Target: succinate dehydrogenase assembly factor 2 from Candidatus Legionella polyplacis, possibly one domain of it: MINSILSKRYRKIKWRCRRGILELDLIFRKFVNNNISLLSNKQLFFFEILINYDDQVLFDWFMGYKFPSDKNIQNIIETININNFIYK

Starting binder, a nanobody: QVQLVESGGGLVQAGGSLRLSCAASGYISSNSAFGWFRQAPGKEREGVAAMSYGMSNQLYADSVKGRFTISRDKGKNTVYLQMDSLKPEDTATYYCAADNIKRKRGKFRQWGQGTQVTVSS

The predicted pose of the binder on its target:
Amino acid sequence: MINSILSKRYRKIKWRCRRGILELDLIFRKFVNNNISLLSNKQLFFFEILINYDDQVLFDWFMGYKFPSDKNIQNIIETININNFIYK
Amino acid sequence: QVQLVESGGGLVQAGGSLRLSCAASGYISSNSAFGWFRQAPGKEREGVAAMSYGMSNQLYADSVKGRFTISRDKGKNTVYLQMDSLKPEDTATYYCAADNIKRKRGKFRQWGQGTQVTVSS
């Protein structure tokens, strides 16, 4: 059943969203807990790419110290920030 | 410390329009989100509209889509909420909010004092 395939995919993503930097761990946990099932296929694709980056790279991007050159990566970062803002 | 100051609230008839402004005094991180929340008497505070500070991504509550527009003035640290086709159920105290980021403290949310919007039938 398609729901069980999606459930396994989401569980894998949640596991990979655990980070060694506290700020990142909190950002990803909040976003995934509230939004993972609501992402479009395109958003989910780039989210999976995003979480493969190293903690220091992600930290710099989320804190605004550096910016990715890829527009799609910047867009998913912005999506995470705006969703974590409005909900809760 | 950043302070957020709302203005533009008031009394308006149903079907009318208002424009709320939120001026930030102080620095807000370029990856912050800005937005508007509202709270009606006896109800929980709810998100109305938000935008990403670094790019023009926008998010609206379903109840206001097509009627409200969030925007910002580049260079003034000011966020606006244009409210059109107002309904009595839009009556609430409207709050501006921003998430700011400090290296040692992580992300923290800042709130304005609120501005009253009253829509009469």

All structures and binding outcomes described here were computed by a structure prediction model; none was measured in an assay. Residues are numbered sequentially along each chain.

## A97L and D99Y

Binding by the A97L and D99Y variant was predicted to trail that of the reference, here the starting design, by a wide margin. Both residues sit in the binder's CDR3, and both had rested against the target's F85. With leucine and tyrosine in their places, the model could no longer position the binder with confidence, so the new contacts are unknown. Leucine is bulkier than alanine, and crowding near F85 is a plausible cause, but the two mutations were not separated. The reference stayed unchanged.

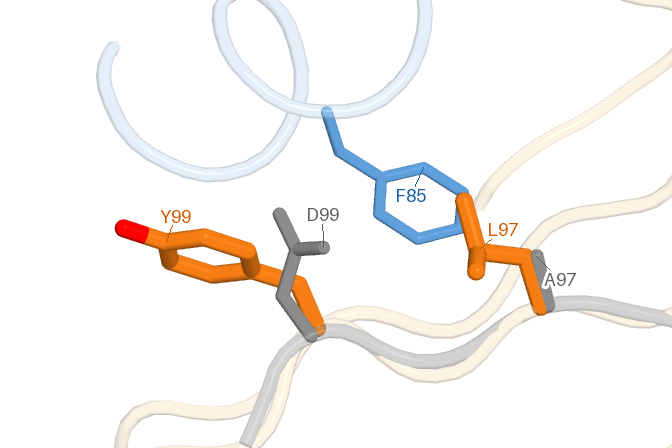
A97L and D99Y near the target's F85, with old side chains in gray, new ones in orange and the target in blue; the variant is laid onto the earlier design's pose. The close-ups each come from a single predicted structure, whose polar contacts are dashed; the discussion ignores those that don't recur across predictions.

## N31S, G35R, Q58M and A97L

From what the model says, N31S, G35R, Q58M and A97L together likely diminished binding, and severely. In the reference, CDR1 residue N31 made a hydrogen bond to the backbone of the target's W61 and lay against G64 and F67. G35, also in CDR1, had a light contact with F85, and CDR2 residue Q58 a light one with I82. A97 again lost its alanine. No reliable placement emerged for the variant. One likely burden is the large, charged arginine at position 35, where glycine had no side chain to accommodate. The reference was kept.

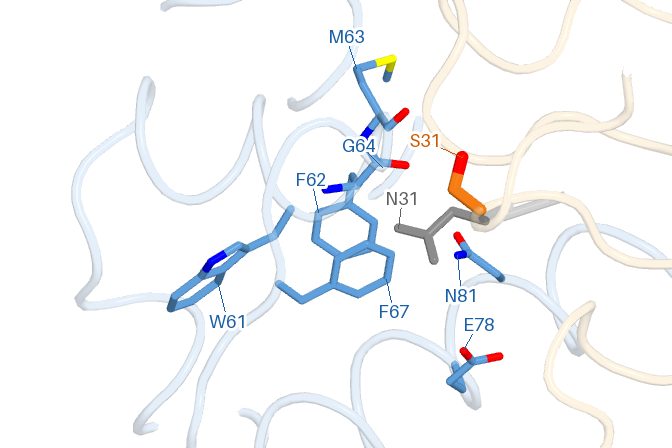
N31S near the target's W61, F62, M63, G64, F67, E78 and N81, with the variant laid onto the earlier design's pose.

## A33L, G54E and R109F

It seems that A33L, G54E and R109F, when placed in the reference, were inconsequential for predicted binding. In CDR1, leucine at 33 extended alanine's contact with F85 to N81 and I82. In CDR2, E54 lost G54's slight contact with E78. In CDR3, R109 had made a hydrogen bond to the backbone of F85; phenylalanine gave that up but still lay against F85. Elsewhere, N31 lost G64 and S52 lost E78. The wider nonpolar contact at 33 may have offset these losses. The reference did not change.

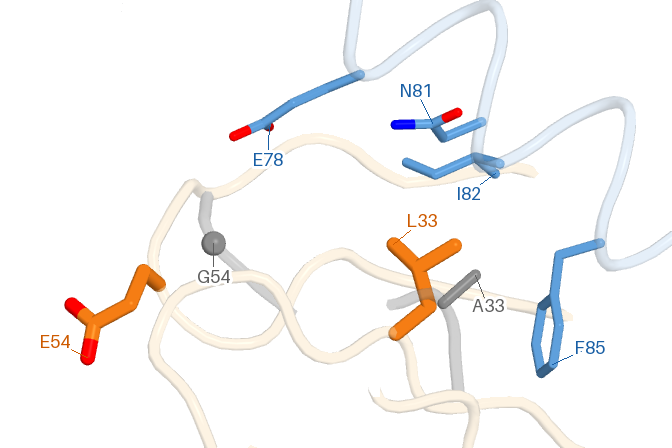
A33L and G54E near the target's E78, N81, I82 and F85.

## G35S, D99N and R109S

Where G35S, D99N and R109S were made, this binder's predicted affinity slipped a long way. All three positions, one in CDR1 and two in CDR3, had touched F85 in the reference, G35 only lightly. R109 was the most engaged, with its hydrogen bond to the F85 backbone as well as side-chain contact. The variant had no dependable pose, so its contacts cannot be compared. Serine is much shorter than arginine and uncharged, so R109S probably weakened the hold on F85, though its share of the loss is unresolved. The reference stood.

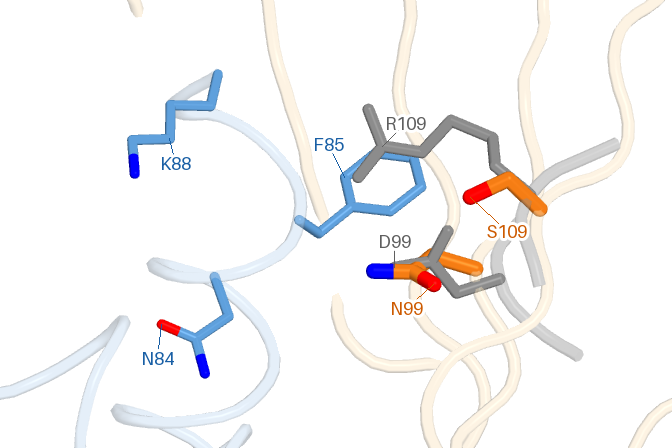
R109S and D99N near the target's N84, F85 and K88, with the variant laid onto the earlier design's pose.

## A33V and S52T

Introducing A33V and S52T into the binder raised its predicted affinity for the target. Valine at CDR1 position 33 touched N81 and I82 as well as F85, the only one of the three that alanine had reached. In CDR2, threonine at 52 kept its contact with E78 but not serine's hydrogen bond to it; nearby N57 gained a hydrogen bond to E78 instead. A50 lost its contact with I86. The larger nonpolar side chain at 33 probably suited this surface, although the pair was tested together. Both mutations were carried forward into a new reference.

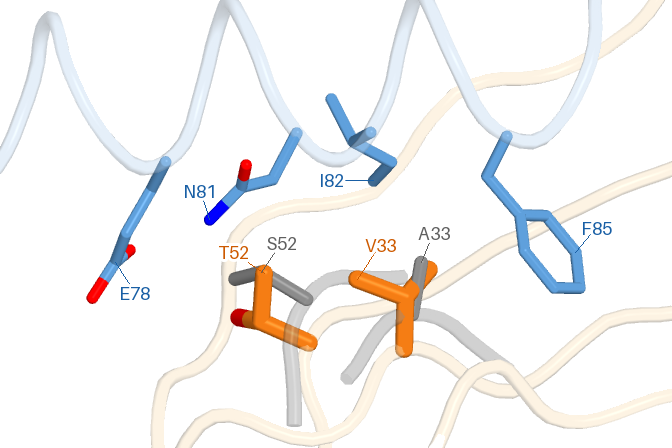
A33V and S52T near the target's E78, N81, I82 and F85.

## S29F and R109N

Binding by the S29F and R109N variant was predicted to trail that of the reference. Position 29, in CDR1, had no lasting contact with the target before or after the change. At 109, in CDR3, asparagine lost arginine's hydrogen bond to the F85 backbone and retained only a faint contact with F85. R103 also lost Y65, and K107 lost a hydrogen bond to N81, while A50 regained I86. Asparagine's shorter side chain likely explains the weaker contact at 109. Neither mutation was kept.

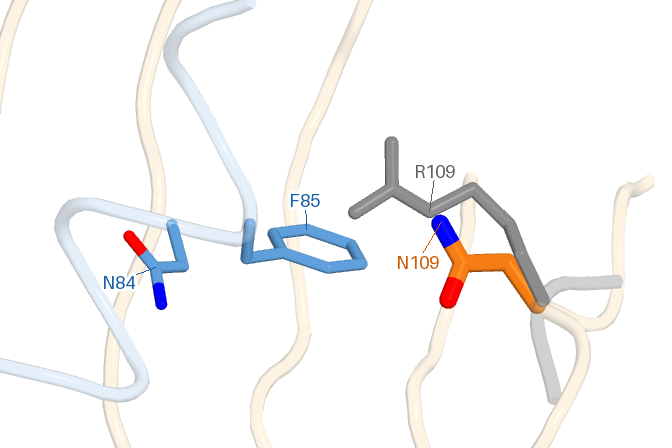
R109N near the target's N84 and F85.

## D99L, K102S and R105G

From what the model says, D99L, K102S and R105G together likely had no effect on binding. All three lie in CDR3. Leucine at 99 stayed against F85, as aspartate had. S102 lost a slight contact with Y65, while G105 gained light ones with M63, G64 and Y65. Around them, G106 formed a backbone-to-backbone hydrogen bond with M63, S56 formed a hydrogen bond to E78, and A50 exchanged F85 for I86; V33 lost N81 and M55 lost E78. These gains and losses may have balanced. The reference remained as it was.

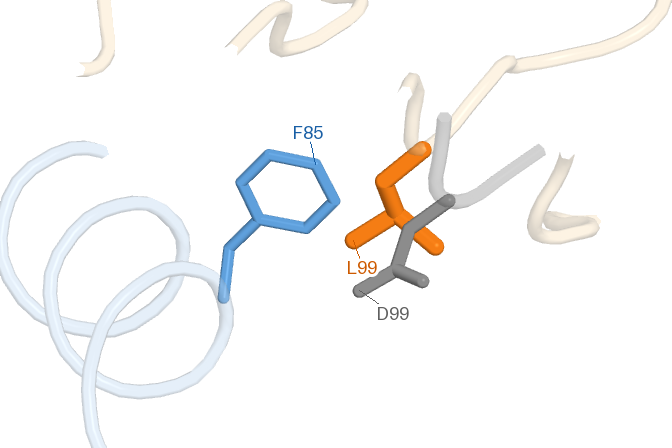
D99L near the target's F85.

## N31T, G35L, I101L and K107R

It seems that N31T, G35L, I101L and K107R, when placed in the reference, were highly unfavorable to predicted binding. In CDR1, N31 had touched G64 and F67, and G35 had brushed F85. In CDR3, I101 had lain against M63, and K107 had made a hydrogen bond to N81. The model found no trustworthy arrangement for the variant. Leucine at 35 is far bulkier than glycine, so crowding is again a reasonable suspicion, but nothing here isolates it from the other three changes. The reference was retained.

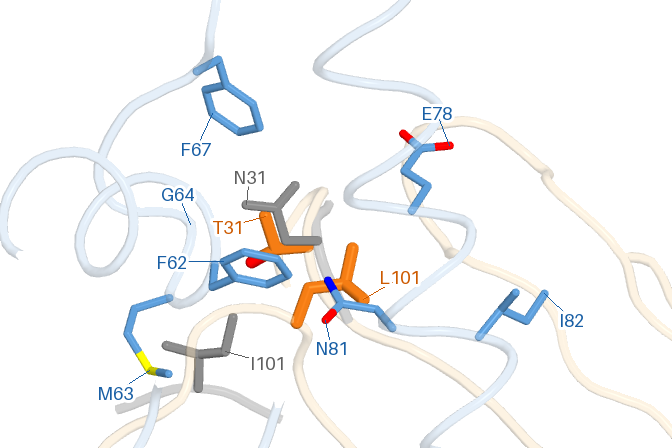
I101L and N31T near the target's F62, M63, G64, F67, E78, N81 and I82, with the variant laid onto the earlier design's pose.

## I101E, R103S and R109N

Where I101E, R103S and R109N were made, this binder's predicted affinity slipped steeply. These are all CDR3 positions. I101 had rested on M63; R103 had touched Y65 and made a hydrogen bond to it through its own backbone; R109 had held F85 by side-chain contact and a hydrogen bond to its backbone. The variant could not be placed reliably. A charged glutamate is a poor partner for nonpolar M63, which probably contributed, but the loss belongs to the set as a whole. The reference was unchanged.

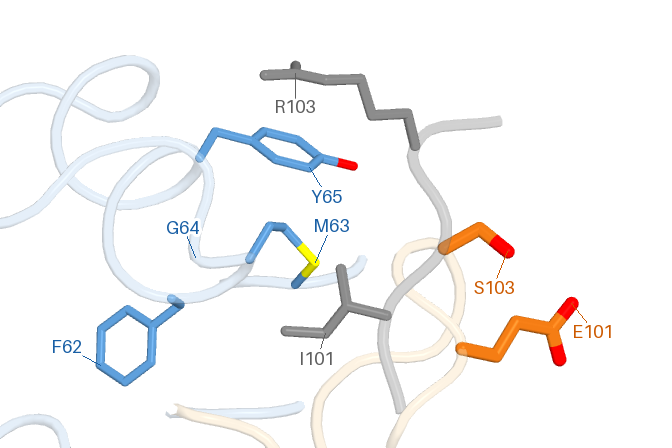
R103S and I101E near the target's F62, M63, G64 and Y65, with the variant laid onto the earlier design's pose.

## Y53S, S56G, D99L and I101P

Introducing Y53S, S56G, D99L and I101P into the binder raised its predicted affinity for the target. In CDR2, position 53 made no stable contact either way, and G56 gained only a light one with E78. In CDR3, L99 touched N81 as well as F85, while P101 kept just slight contacts with F62 and M63. R103 lost Y65, K107 lost its hydrogen bond to N81, and R109 now sat near the target's K30, which carries the same charge. Leucine's nonpolar match to F85 may have helped, but the contacts do not settle which mutation mattered. All four entered the new reference.

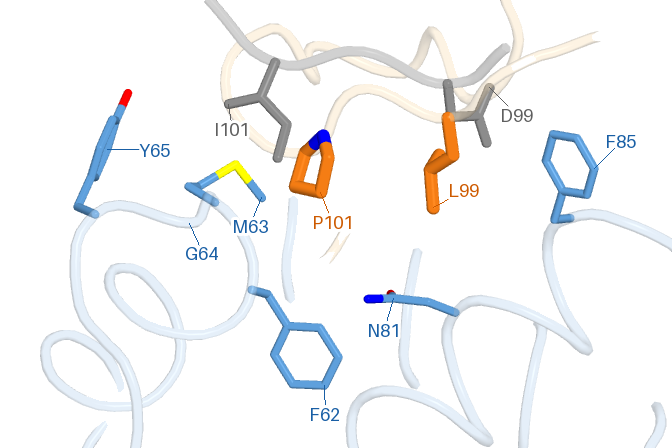
I101P and D99L near the target's F62, M63, G64, Y65, N81 and F85.

## G54R, G56R, K104G and R109K

Binding by the G54R, G56R, K104G and R109K variant was predicted to trail that of the reference. In CDR2, R54 reached F67 and Q74, whereas G54 had only a light contact with E78; R56 touched E78 no more firmly than glycine had. In CDR3, G104 lightly met E23, and K109 preserved both the contact with F85 and the hydrogen bond to its backbone while no longer crowding K30. L99 lost N81. That single loss hardly accounts for the decline, which the contacts leave largely unexplained. None of the four was adopted.

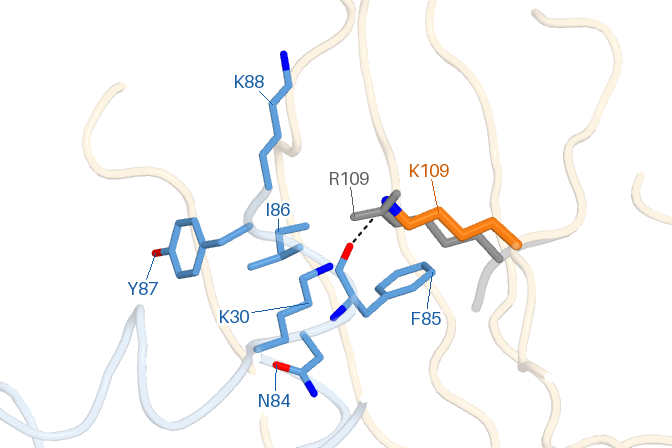
R109K near the target's K30, N84, F85, I86, Y87 and K88.

## L99H, F108V and R109F

From what the model says, L99H, F108V and R109F together likely had no effect on binding. All are in CDR3. Histidine at 99 kept F85 but lost N81, and valine at 108 lost phenylalanine's contact with I27. At 109, phenylalanine gave up the hydrogen bond to the F85 backbone yet stayed against F85, and it removed the positive charge that had sat near K30. Relief from that like-charge pairing may have helped offset the lost contacts. The reference was kept.

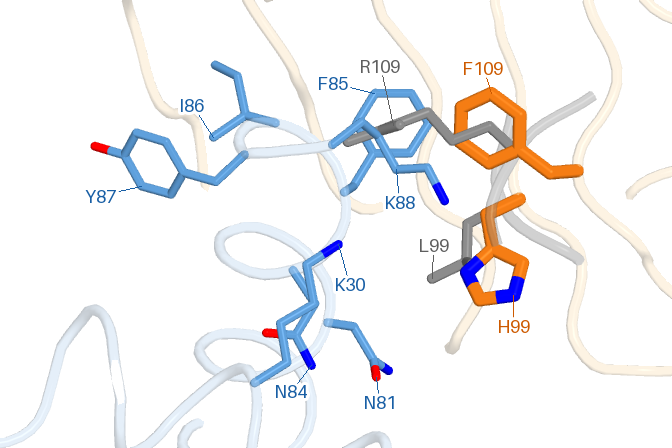
R109F and L99H near the target's K30, N81, N84, F85, I86, Y87 and K88.

## S32L, G106R and K107L

It seems that S32L, G106R and K107L, when placed in the reference, were favorable to predicted binding. None of the original residues had a stable contact with the target. Afterward, L32 in CDR1 lay against M63. In CDR3, R106 met E23, and L107 touched M63 while its backbone made a hydrogen bond to E23. The price was paid at N31, which lost hydrogen bonds to the W61 backbone and to Q74, along with its contact with F67. Nonpolar side chains on M63 and a positive one beside acidic E23 are sensible matches, though their shares are unknown. All three were carried forward.

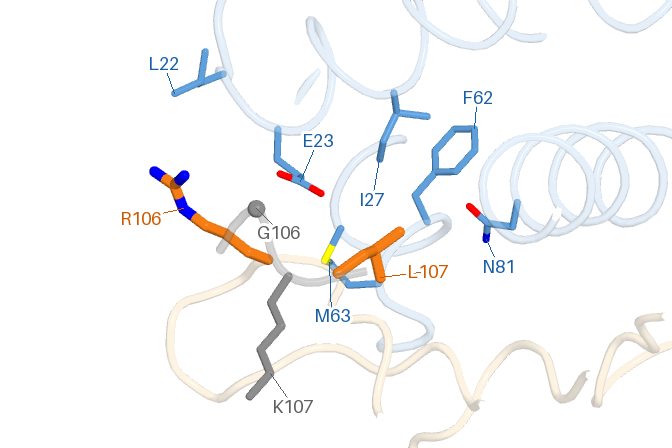
K107L and G106R near the target's L22, E23, I27, F62, M63 and N81, with the old binder laid onto the new pose.

## M55G, N57V, R105G and R109N

Where M55G, N57V, R105G and R109N were made, this binder's predicted affinity slipped far. In CDR2, M55 had lain across Q74, N75 and E78 and made a backbone hydrogen bond to E78; glycine held none of this. V57 exchanged N57's hydrogen bond to N75 for contact with I82. In CDR3, G105 replaced R105's contact with F59 by light ones with E23, F59, M63 and Y65, and N109 kept F85 without the hydrogen bond to its backbone. Removing methionine's whole side chain was probably costly, but four changes came together. The reference stayed in place.

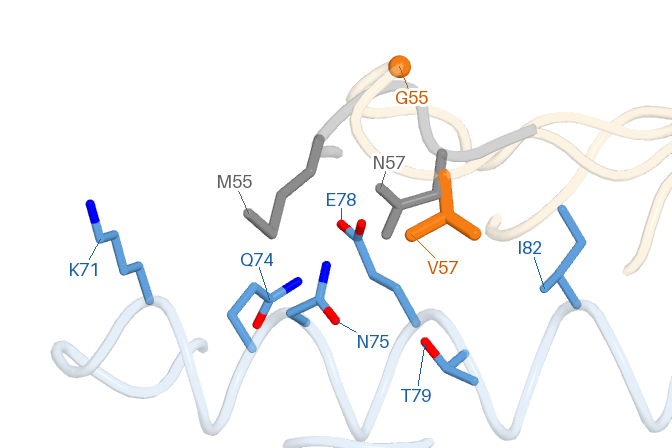
N57V and M55G near the target's K71, Q74, N75, E78, T79 and I82.

## R103P, K104A and R105G

Introducing R103P, K104A and R105G into the binder kept its predicted affinity for the target. Positions 103 and 104, in CDR3, had no stable contact before or after. Next to them, R105 had rested against F59; glycine left only light contacts with E23, F59, M63 and Y65. The preserved affinity suggests that this stretch contributes little through its side chains, at least in this reference. The design was left as it was.

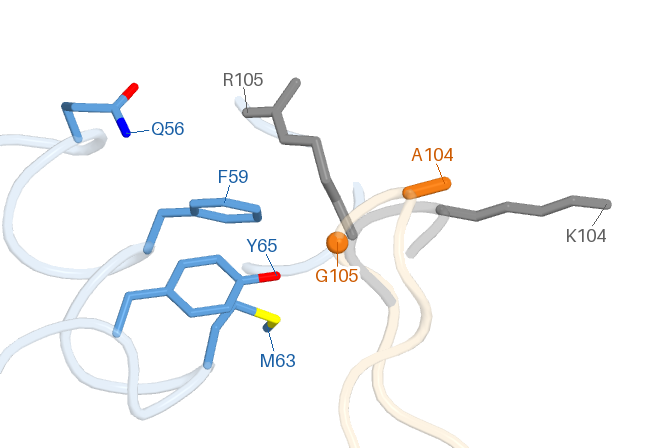
R105G and K104A near the target's Q56, F59, M63 and Y65.

## G54K, M55T, L99I and P101W

Binding by the G54K, M55T, L99I and P101W variant was predicted to trail that of the reference by a large margin. In CDR2, K54 reached F67, and T55 kept the backbone hydrogen bond to E78 and added another to that residue, but lost Q74 and N75. In CDR3, I99 kept F85 without N81, and W101 pressed on M63, where proline had only lightly met M63 and Y65. Threonine is smaller than methionine, which may explain the narrower contact at 55. The remaining contacts do not explain so large a drop. The reference was retained.

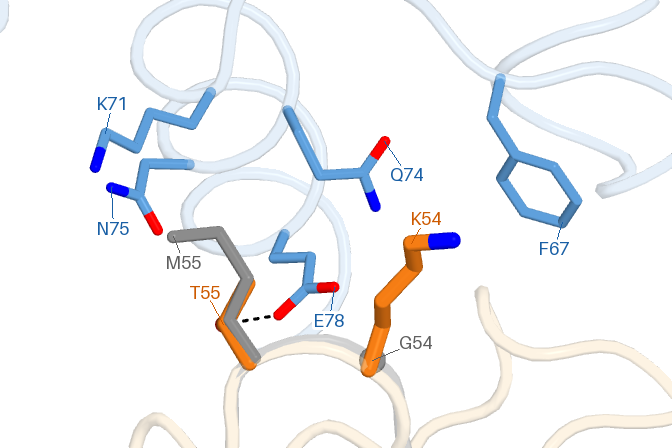
M55T and G54K near the target's F67, K71, Q74, N75 and E78.

## T52I and L59V

From what the model says, T52I and L59V together likely diminished binding by a large amount. Both residues are in CDR2. In the current reference, T52 made a hydrogen bond to E78 and touched E78 and I82; isoleucine kept the contacts but, having no polar group in its side chain, lost the bond. V59 held I82 and I86 but not leucine's N83 and Y87. M55 lost Q74, N75 and its backbone hydrogen bond to E78, while N31 regained F67 and a hydrogen bond to Q74. The two mutations cannot be ranked. Neither was kept.

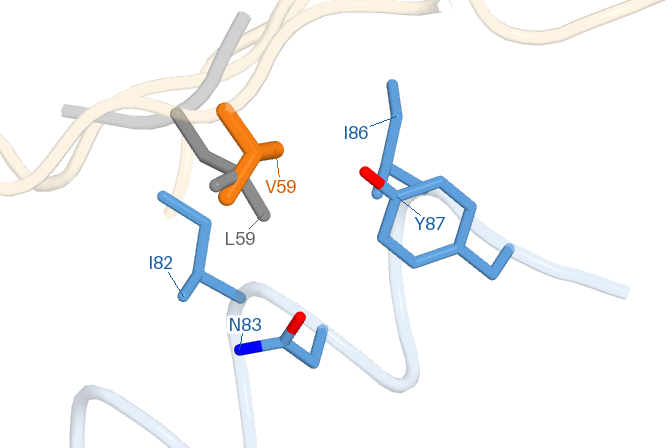
L59V near the target's I82, N83, I86 and Y87.

## T52D, A98W and R109D

It seems that T52D, A98W and R109D, when placed in the reference, were strongly unfavorable to predicted binding. T52, in CDR2, had its hydrogen bond and contact with E78, plus contact with I82. In CDR3, A98 had lightly touched F85, and R109 had held F85 while sitting near K30. No secure pose was found for the variant. Aspartate at 52 would bring a negative charge toward acidic E78, a likely source of repulsion, but its effect was not isolated. The reference stood.

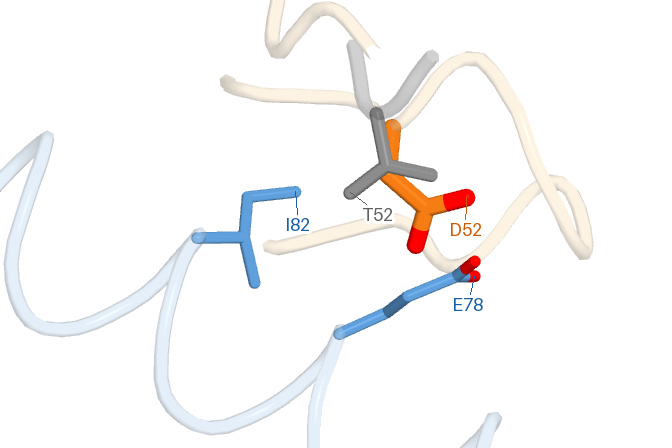
T52D near the target's E78 and I82.

## The best design

The overall best was the variant that added S32L, G106R and K107L to the earlier gains: A33V and S52T, then Y53S, S56G, D99L and I101P. It was predicted to bind far better than the starting design.

Final binder: QVQLVESGGGLVQAGGSLRLSCAASGYISSNLVFGWFRQAPGKEREGVAAMTSGMGNQLYADSVKGRFTISRDKGKNTVYLQMDSLKPEDTATYYCAALNPKRKRRLFRQWGQGTQVTVSS

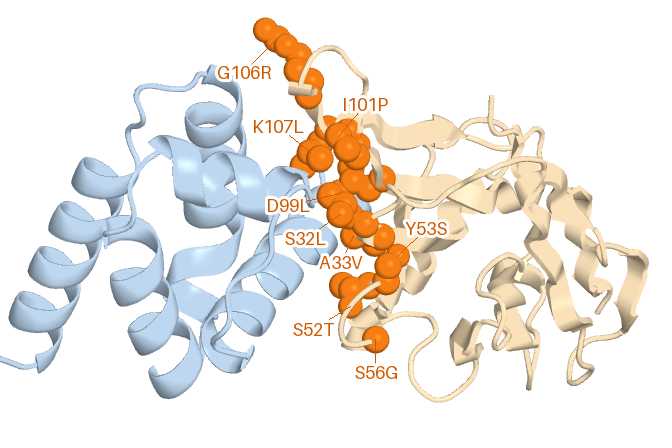
The whole final complex, with the target in pale blue, the binder in pale orange and the side chains that differ from the start shown as orange spheres.

## What this target wants from a binder

The predictions favor a nonpolar surface set against the target's F85, I82, I86 and M63, edged by groups that suit acidic E78 and E23. In the best design, V33, A50, L59, A97 and L99 served the first three of these residues, and L32 and L107 met M63. Position 33 accepted valine or leucine. Position 99 tolerated leucine or histidine, but leucine appeared in the gain. Position 97 looks best left as alanine, since both sets containing leucine there fell sharply, and every set that replaced G35 did too.

Near E78, threonine at 52 and methionine at 55 are the favored choices. Sets with isoleucine or aspartate at 52, or glycine or threonine at 55, all did much worse. Positive side chains at 54 gained contacts without any predicted benefit. Near E23, arginine at 106 is a sensible match by charge.

At 109, arginine is a sound choice despite its nearness to K30. Phenylalanine appeared in two neutral sets, whereas asparagine, serine, aspartate and lysine appeared only in losing ones. Positions 103 to 105 seem more forgiving in the later design. Because mutations were always made in groups, these preferences remain provisional: keep the nonpolar contacts, respect the acidic residues, and avoid bulk at 35 and 97.